A two-helix binder for 6-carboxy-5,6,7,8-tetrahydropterin synthase

The site on this 6-carboxy-5,6,7,8-tetrahydropterin synthase, from the Terrabacteria group, is chemically mixed. Strands bearing small residues and histidines lie beside loops with polar, charged and aliphatic side chains, and a 68-residue minibinder has to suit them all. Every structure and change in binding described here is computed, and none is measured.

Target: MYQLVVQVSFCGAHFLRDYEGPCANLHGHNYRVEARVSGSQLDGSGMLVDFKRVKQLLEDIVCPFDHRVTNEVPPFDEMNPTAENMARFVYGRLTEAVRPLGLKVDSVGIWETEKYGAFYSPGE

Starting binder: SFEERMQEYANDIAFFRQELKKLQEKLAAAGEDEVAERAKIRRAIRYVKRIIALLLQHMQQEQEAEQQ

Structure prediction before any mutation:
Amino acid sequence: MYQLVVQVSFCGAHFLRDYEGPCANLHGHNYRVEARVSGSQLDGSGMLVDFKRVKQLLEDIVCPFDHRVTNEVPPFDEMNPTAENMARFVYGRLTEAVRPLGLKVDSVGIWETEKYGAFYSPGE
Amino acid sequence: SFEERMQEYANDIAFFRQELKKLQEKLAAAGEDEVAERAKIRRAIRYVKRIIALLLQHMQQEQEAEQQ
């Protein structure tokens, strides 16, 4: 079993609805998105998959959020754009994107700062 | 505190102004035949300008509320 790690970045602003802390105010983040993708079959070049291909899939998924107020981009027009909710959303989209490649998404992480991130992986 | 919130607004505004500058430079460097890429960059510029305007608006509203 082999695992690749791919990271992309985007920036945007958000606020949390129905919340009384500082995150209720509009504020910006430079997000870092990390995906861990696995499989067991190497190709003829000895690669599980080209990193650039997975990177491009991940970039396509986050592109609608880039430079946006996240609360205005579905599904976050109907749920709070917490790091946890974003991680789960990206996980679901990337899972479908890599399925034709015979790959599994192990986890997706969303980092709102250099120190704080949330990871999503399904329970067994 | 009020002072900390004002500093946070200022920091975010500065961050997005720098993003705007990067996008404007990217647009200037893009070839005129790259129509789709240029359109994408122009949309990003519009979005960032809106974020800056919202941050400035919220900052001003909090300043006015503090003086009351």
């Amino acid at each position: 079993m082999y695992q690749l790690v791919v990271q992309v970045s985007f920036c945007g602003a958000h606020f949390l609805r129905d919340y009384e802390g500082p995150c209720a105010n509009l504020h910006g983040h430079n997000y870092r998105v990390e995906a861990r993708v696995s499989g067991s079959q190497l190709d003829g070049s000895g690669m599980l998959v080209d990193f650039k291909r997975v990177k491009q899939l991940l970039e396509d998924i986050v592109c609608p959020f880039d430079h946006r107020v996240t609360n205005e981009v579905p599904p976050f027009d109907e749920m709070n754009p917490t790091a946890e909710n974003m991680a789960r959303f990206v996980y679901g989209r990337l899972t479908e994107a890599v399925r034709p490649l015979g790959l599994k998404v192990d986890s997706v992480g969303i980092w709102e700062t250099e120190k704080y991130g949330a990871f999503y992986s399904p329970g067994e | 505190s009020f002072e900390e919130r004002m500093q946070e607004y200022a920091n975010d505004i500065a961050f997005f102004r720098q993003e705007l500058k990067k996008l404007q430079e990217k647009l200037a460097a893009a070839g005129e035949d790259e129509v789709a890429e240029r359109a994408k960059i122009r949309r990003a510029i519009r979005y960032v300008k809106r974020i800056i305007a919202l941050l400035l608006q919220h900052m001003q509203q909090e300043q006015e509320a503090e003086q009351q």

Replacements are always in the binder. Each mutant is built on and compared with the incumbent, the best design so far.

There is reason to expect that Phe16Met/Tyr47Phe/Arg50His makes binding much weaker. No reliable pose emerges. In the incumbent, Phe16 covers target Gly12, Ala13 and Gly28, Tyr47 lies against target Arg68, and Arg50 forms a salt bridge with target Glu72. A mostly neutral histidine would struggle to keep that bridge, but the three effects cannot be separated.

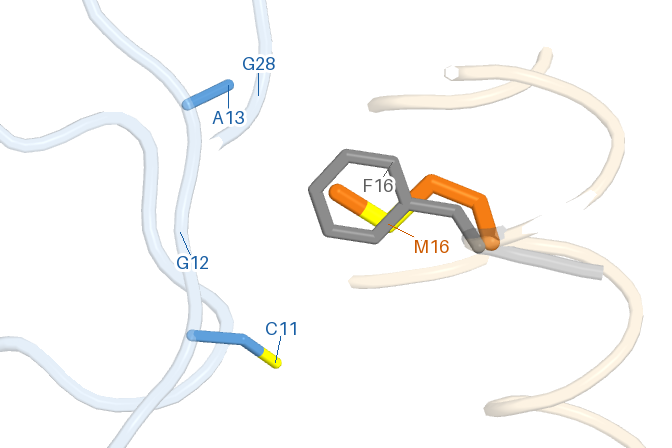
Phe16Met, laid onto the earlier pose, by target Cys11, Gly12, Ala13 and Gly28, with the old side chain gray, the new orange and the target blue. Dashes in these pictures mark polar contacts in a single prediction; the text follows the consensus of the predictions, so the two can differ.

The His58Glu mutant's predicted grip is far looser. His58, on the second helix, rests on target Leu26, and the mutant has no dependable pose. A carboxylate is probably a poor substitute for a ring against this aliphatic loop residue.

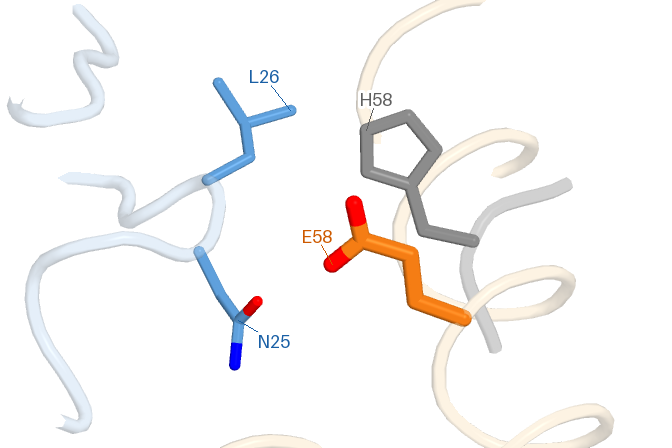
His58Glu with target Asn25 and Leu26.

Given Asp12Glu/Glu19Ile/Glu62Asn, modelled binding drops sharply. Asp12 packs against target His27 and hydrogen bonds to the backbone of target Gly28, Glu19 touches target Cys11 and hydrogen bonds to target His67, and Glu62 grazes target Asn25. The mutant's placement is uncertain, though an isoleucine side chain could not supply the bond to His67.

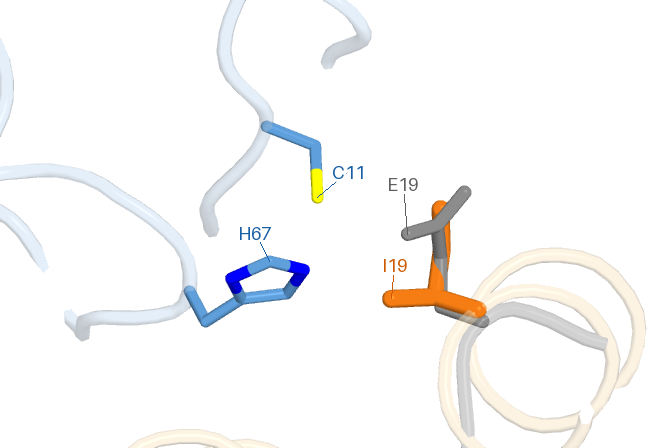
Glu19Ile, laid onto the earlier pose, beside target Cys11 and His67.

As a result of Glu19Thr alone, much predicted affinity is lost. Again no trustworthy pose appears. Threonine can hydrogen bond, but it is probably too short to pass target Cys11 and reach His67 as glutamate does.

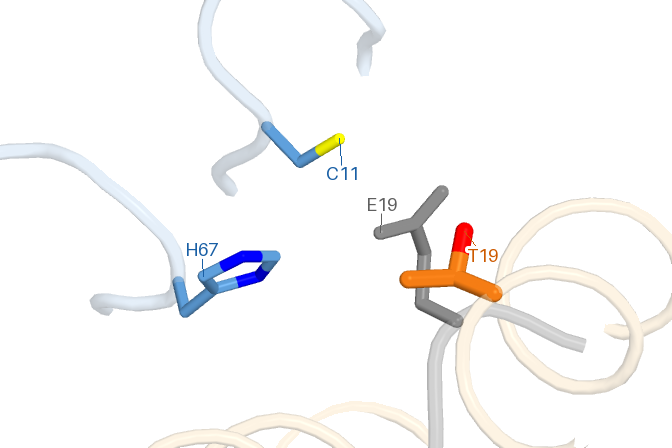
Glu19Thr with target Cys11 and His67.

From what the model says, Tyr47Thr likely diminishes binding. The ring that lay against target Arg68 is gone, and the pose becomes uncertain. Threonine's β-branch, awkward in a helix, may matter here as well as its size.

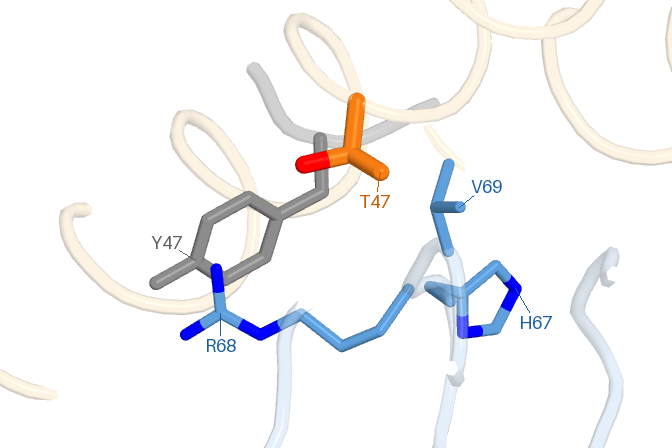
Tyr47Thr near target His67, Arg68 and Val69.

Phe15His/Ala44Asp/Tyr47Phe is expected to make binding weaker. Phe15 lies on target Cys11 and Asn30, Ala44 just brushes target His67, and Tyr47 meets target Arg68. The mutant adds polarity at the first two positions and removes a hydroxyl at the third, and without a credible pose the cause stays open.

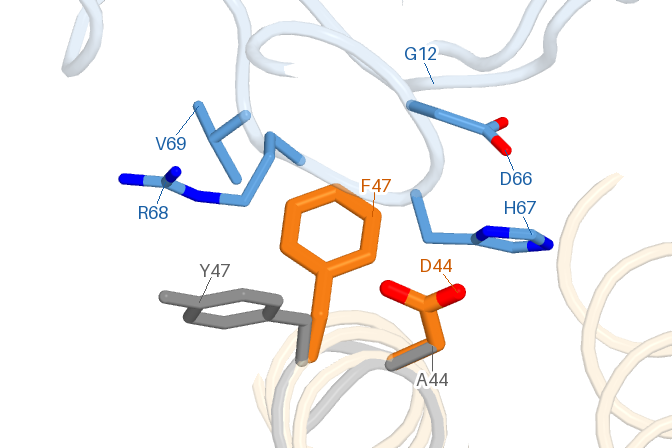
Tyr47Phe and Ala44Asp, laid onto the earlier pose, with target Gly12, Asp66, His67, Arg68 and Val69.

The Phe15Leu mutant's computed grip is tighter than before. Leucine gives up the ring's packing on target Cys11 and only skims target His29 and Asn30, yet binder Glu19 and Tyr47 both gain packing on target His67. Perhaps the smaller side chain lets the helices settle closer to that loop. This mutant becomes the incumbent.

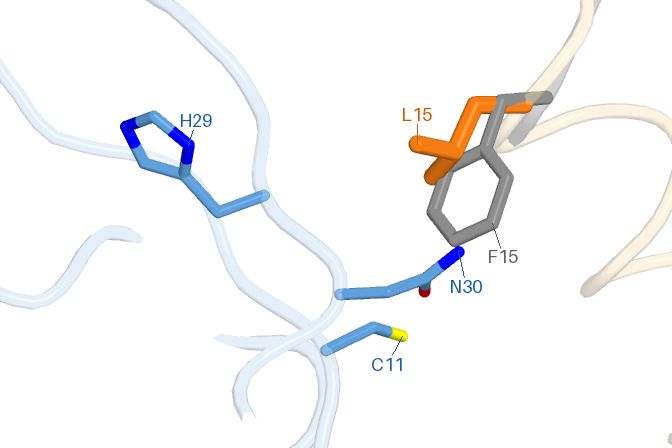
Phe15Leu by target Cys11, His29 and Asn30.

Given Phe16Met, now on its own, predicted binding drops. Methionine keeps contact with target Cys11 and Gly28 but loses Gly12 and Ala13. These small residues leave the strand backbone exposed, and a flat ring seems to cover it better than a flexible chain.

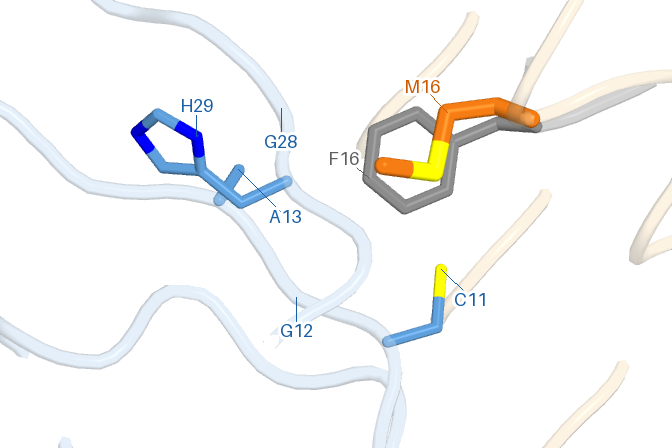
Phe16Met with target Cys11, Gly12, Ala13, Gly28 and His29.

With Arg5Gly/Leu15Phe/Phe16Asn, a great deal of modelled affinity is lost. No convincing pose remains. Arg5 only grazes target Asn25, but glycine can destabilize a helix. The mutant also undoes Phe15Leu and puts a small amide in place of the ring on the target strands, so all three replacements are suspect.

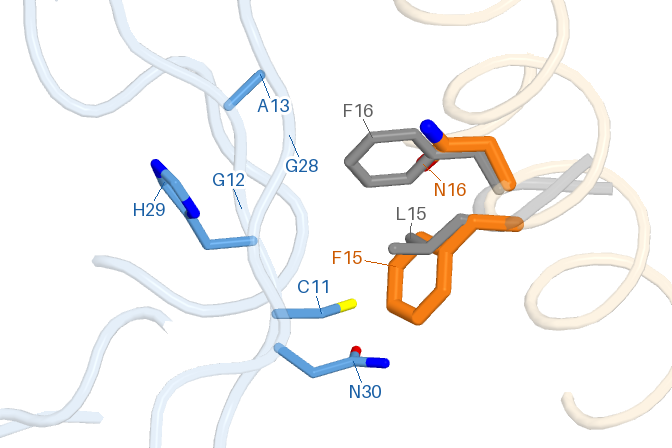
Phe16Asn and Leu15Phe, laid onto the earlier pose, by target Cys11, Gly12, Ala13, Gly28, His29 and Asn30.

The model suggests that Ala44Val diminishes binding. Valine packs against target His67, as alanine now does, but binder Leu23 and Tyr47 lose their hold on that histidine. Although Leu15 picks up target Cys11, the extra bulk apparently holds its neighbours away from the loop.

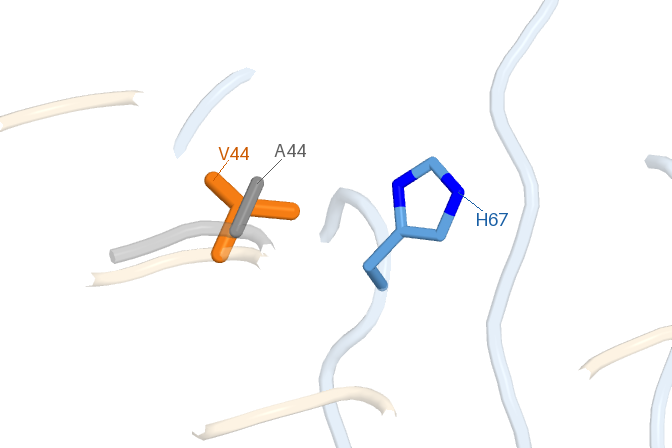
Ala44Val beside target His67.

There is reason to expect that Leu55Asn makes binding far weaker. Leu55 joins binder Leu54 and His58 around target Leu26. The mutant cannot be placed with confidence, plausibly because a short, polar amide spoils this hydrophobic cluster.

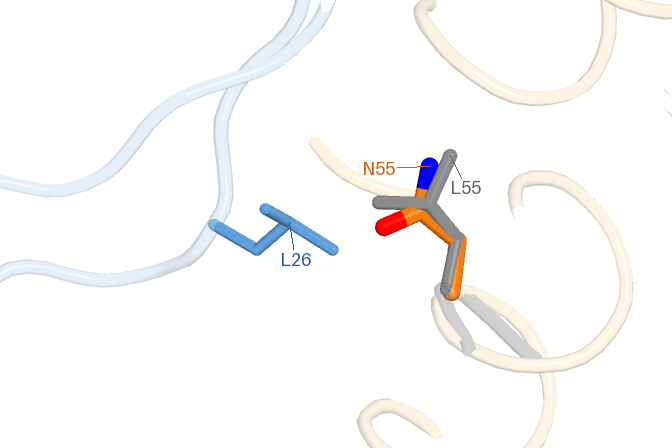
Leu55Asn, laid onto the earlier pose, with target Leu26.

The Leu55Tyr mutant's predicted grip is also far looser. It too lacks a reliable pose. Tyrosine offers ample nonpolar surface, so together with the asparagine result this suggests that target Leu26 needs a partner of leucine's size and shape.

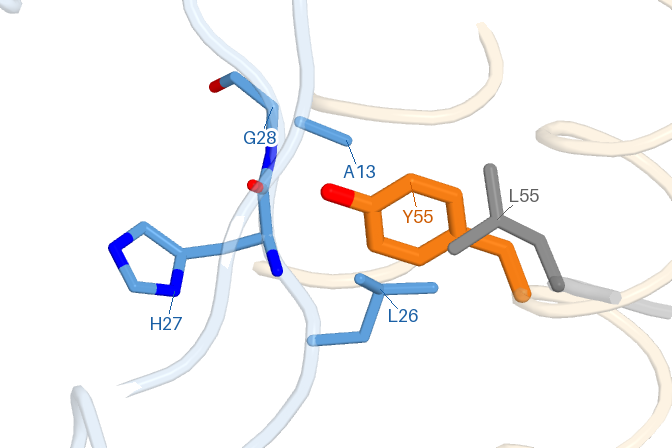
Leu55Tyr near target Ala13, Leu26, His27 and Gly28.

Given Arg5Tyr/Tyr9Asn/Tyr47Pro, computed binding drops. Tyr5 packs on target Asn25, which arginine only grazed, while Asn9 gives up the light touch of Tyr9 on target Asn25 and Leu26. Pro47 keeps target Arg68 but loses His67, and Leu15 gains target Cys11. Proline may distort the second helix, although its share of the loss is unknown.

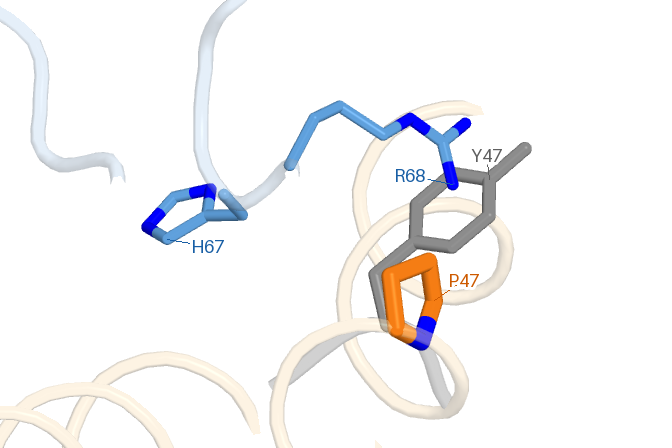
Tyr47Pro with target His67 and Arg68.

As a result of Asp12Ser, considerable predicted affinity is gained. Serine keeps both the packing on target His27 and the hydrogen bond to the Gly28 backbone. Binder Leu15 now sits firmly on target His29 and Asn30, and Glu62 hydrogen bonds to target Asn25. A small, neutral hydroxyl probably costs less to bury than a carboxylate and allows a closer approach. This mutant is the new incumbent.

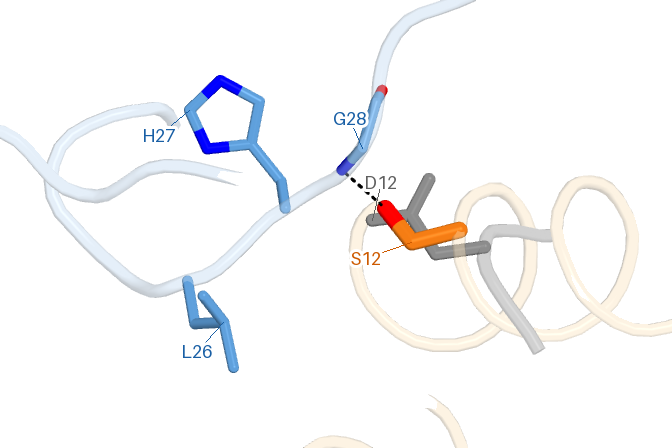
Asp12Ser by target Leu26, His27 and Gly28.

From what the model says, Tyr9His likely diminishes binding. Tyr9 now packs against target Asn25, whereas histidine makes only glancing contact with Asn25 and Leu26. The smaller ring seems to cover this loop less well.

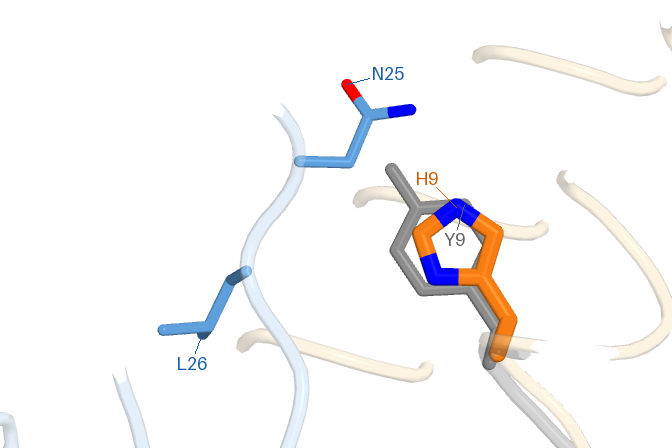
Tyr9His with target Asn25 and Leu26.

Arg5Glu/Glu8Gln/Tyr47Asn is expected to make binding stronger. Gln8 packs on target Pro22 and His27, which glutamate only brushed, and Glu5 stays as marginal to target Asn25 as arginine was. Asn47 keeps target His67 but releases Arg68, and Glu62 loses its hydrogen bond. Neutralizing position 8 is a plausible source of the gain, but no mutant isolates it. All three replacements pass into the incumbent.

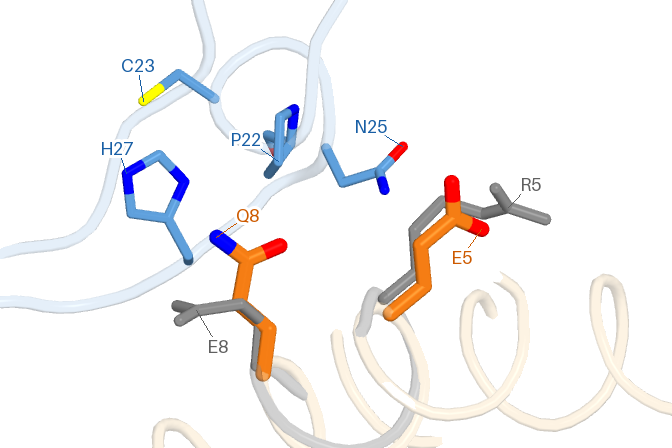
Glu8Gln and Arg5Glu near target Pro22, Cys23, Asn25 and His27.

The Glu5Tyr/Leu15Phe/Val48Tyr mutant's modelled grip is much looser. Yet each ring adds contacts. Tyr5 packs on target Gly21 and Pro22 and bonds to the Gly21 backbone, Phe15 extends to target Cys11 and Gly28, and Tyr48 adds Cys11 and a hydrogen bond to target His67, which valine simply packed against. Binder Tyr9 and Asn47 also gain hydrogen bonds. However, Ser12 loses its bond to Gly28, Gln8 leaves target His27, and Phe16 leaves Cys11. The combined bulk may push the first helix out of position.

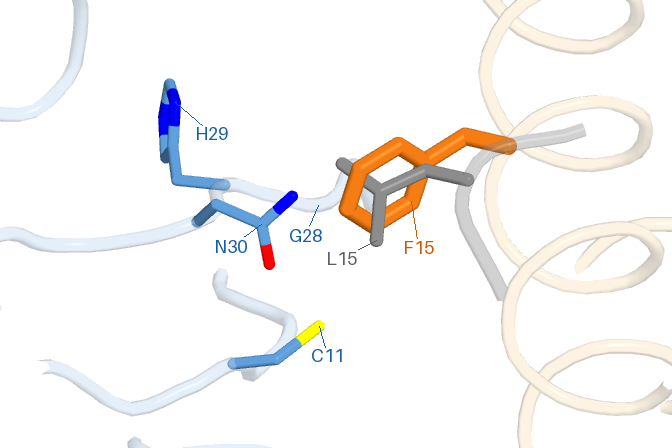
Leu15Phe with target Cys11, Gly28, His29 and Asn30.

Given Lys21Arg, predicted binding stays about level. Neither side chain, on the first helix, makes lasting contact with the target, and the charge is unchanged. The incumbent keeps its lysine.

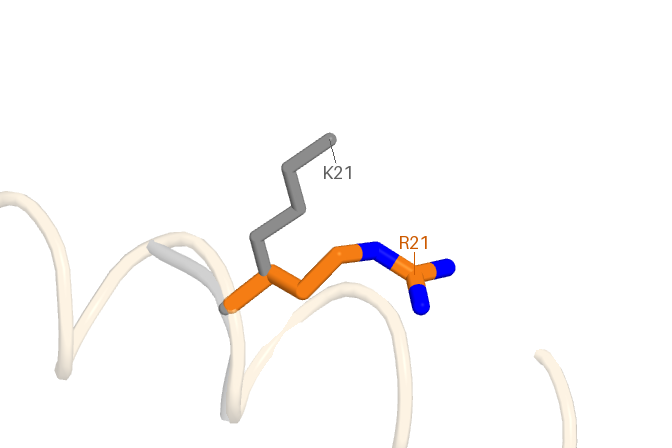
Lys21Arg, with no target residue close enough to draw.

The best design carries Arg5Glu/Glu8Gln/Asp12Ser/Phe15Leu/Tyr47Asn. It is predicted to bind far better than the starting design, with a confidently modelled interface.

Final binder: SFEEEMQQYANSIALFRQELKKLQEKLAAAGEDEVAERAKIRRAIRNVKRIIALLLQHMQQEQEAEQQ

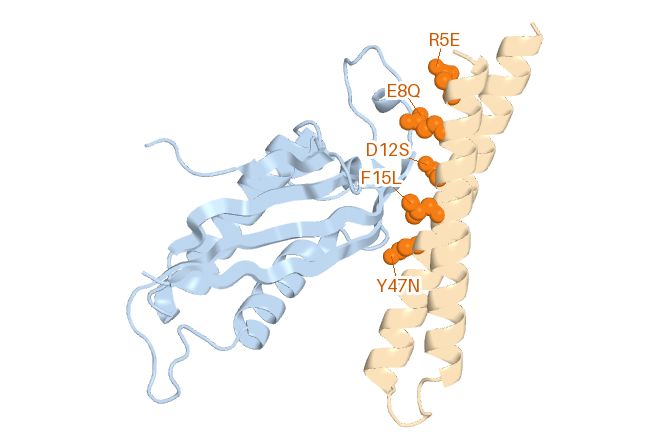
The whole final complex, target pale blue and binder pale orange, with side chains that differ from the start as orange spheres.

On the binder's first helix, the predictions favor a flat aromatic ring at 16 over target Cys11, Gly12, Ala13 and Gly28, with a small, neutral hydrogen bonder at 12 and leucine rather than phenylalanine at 15. They favor tyrosine at 9 against target Asn25, a long glutamate at 19 reaching target His67 and, less certainly, glutamine at 8.

On the second helix, they favor Leu55 and His58 around target Leu26 and a small alanine at 44 beside target His67, where asparagine at 47 is tolerated. Binder Leu23, Val48, Ile51, Leu54 and the salt bridge from Arg50 to target Glu72 complete the interface, though none is tested alone. The predictions disfavor a shortened side chain at 19, asparagine or tyrosine at 55, a carboxylate at 58, β-branched residues at 44 or 47, and added bulk that gains contacts at the expense of those made by Ser12 and Phe16.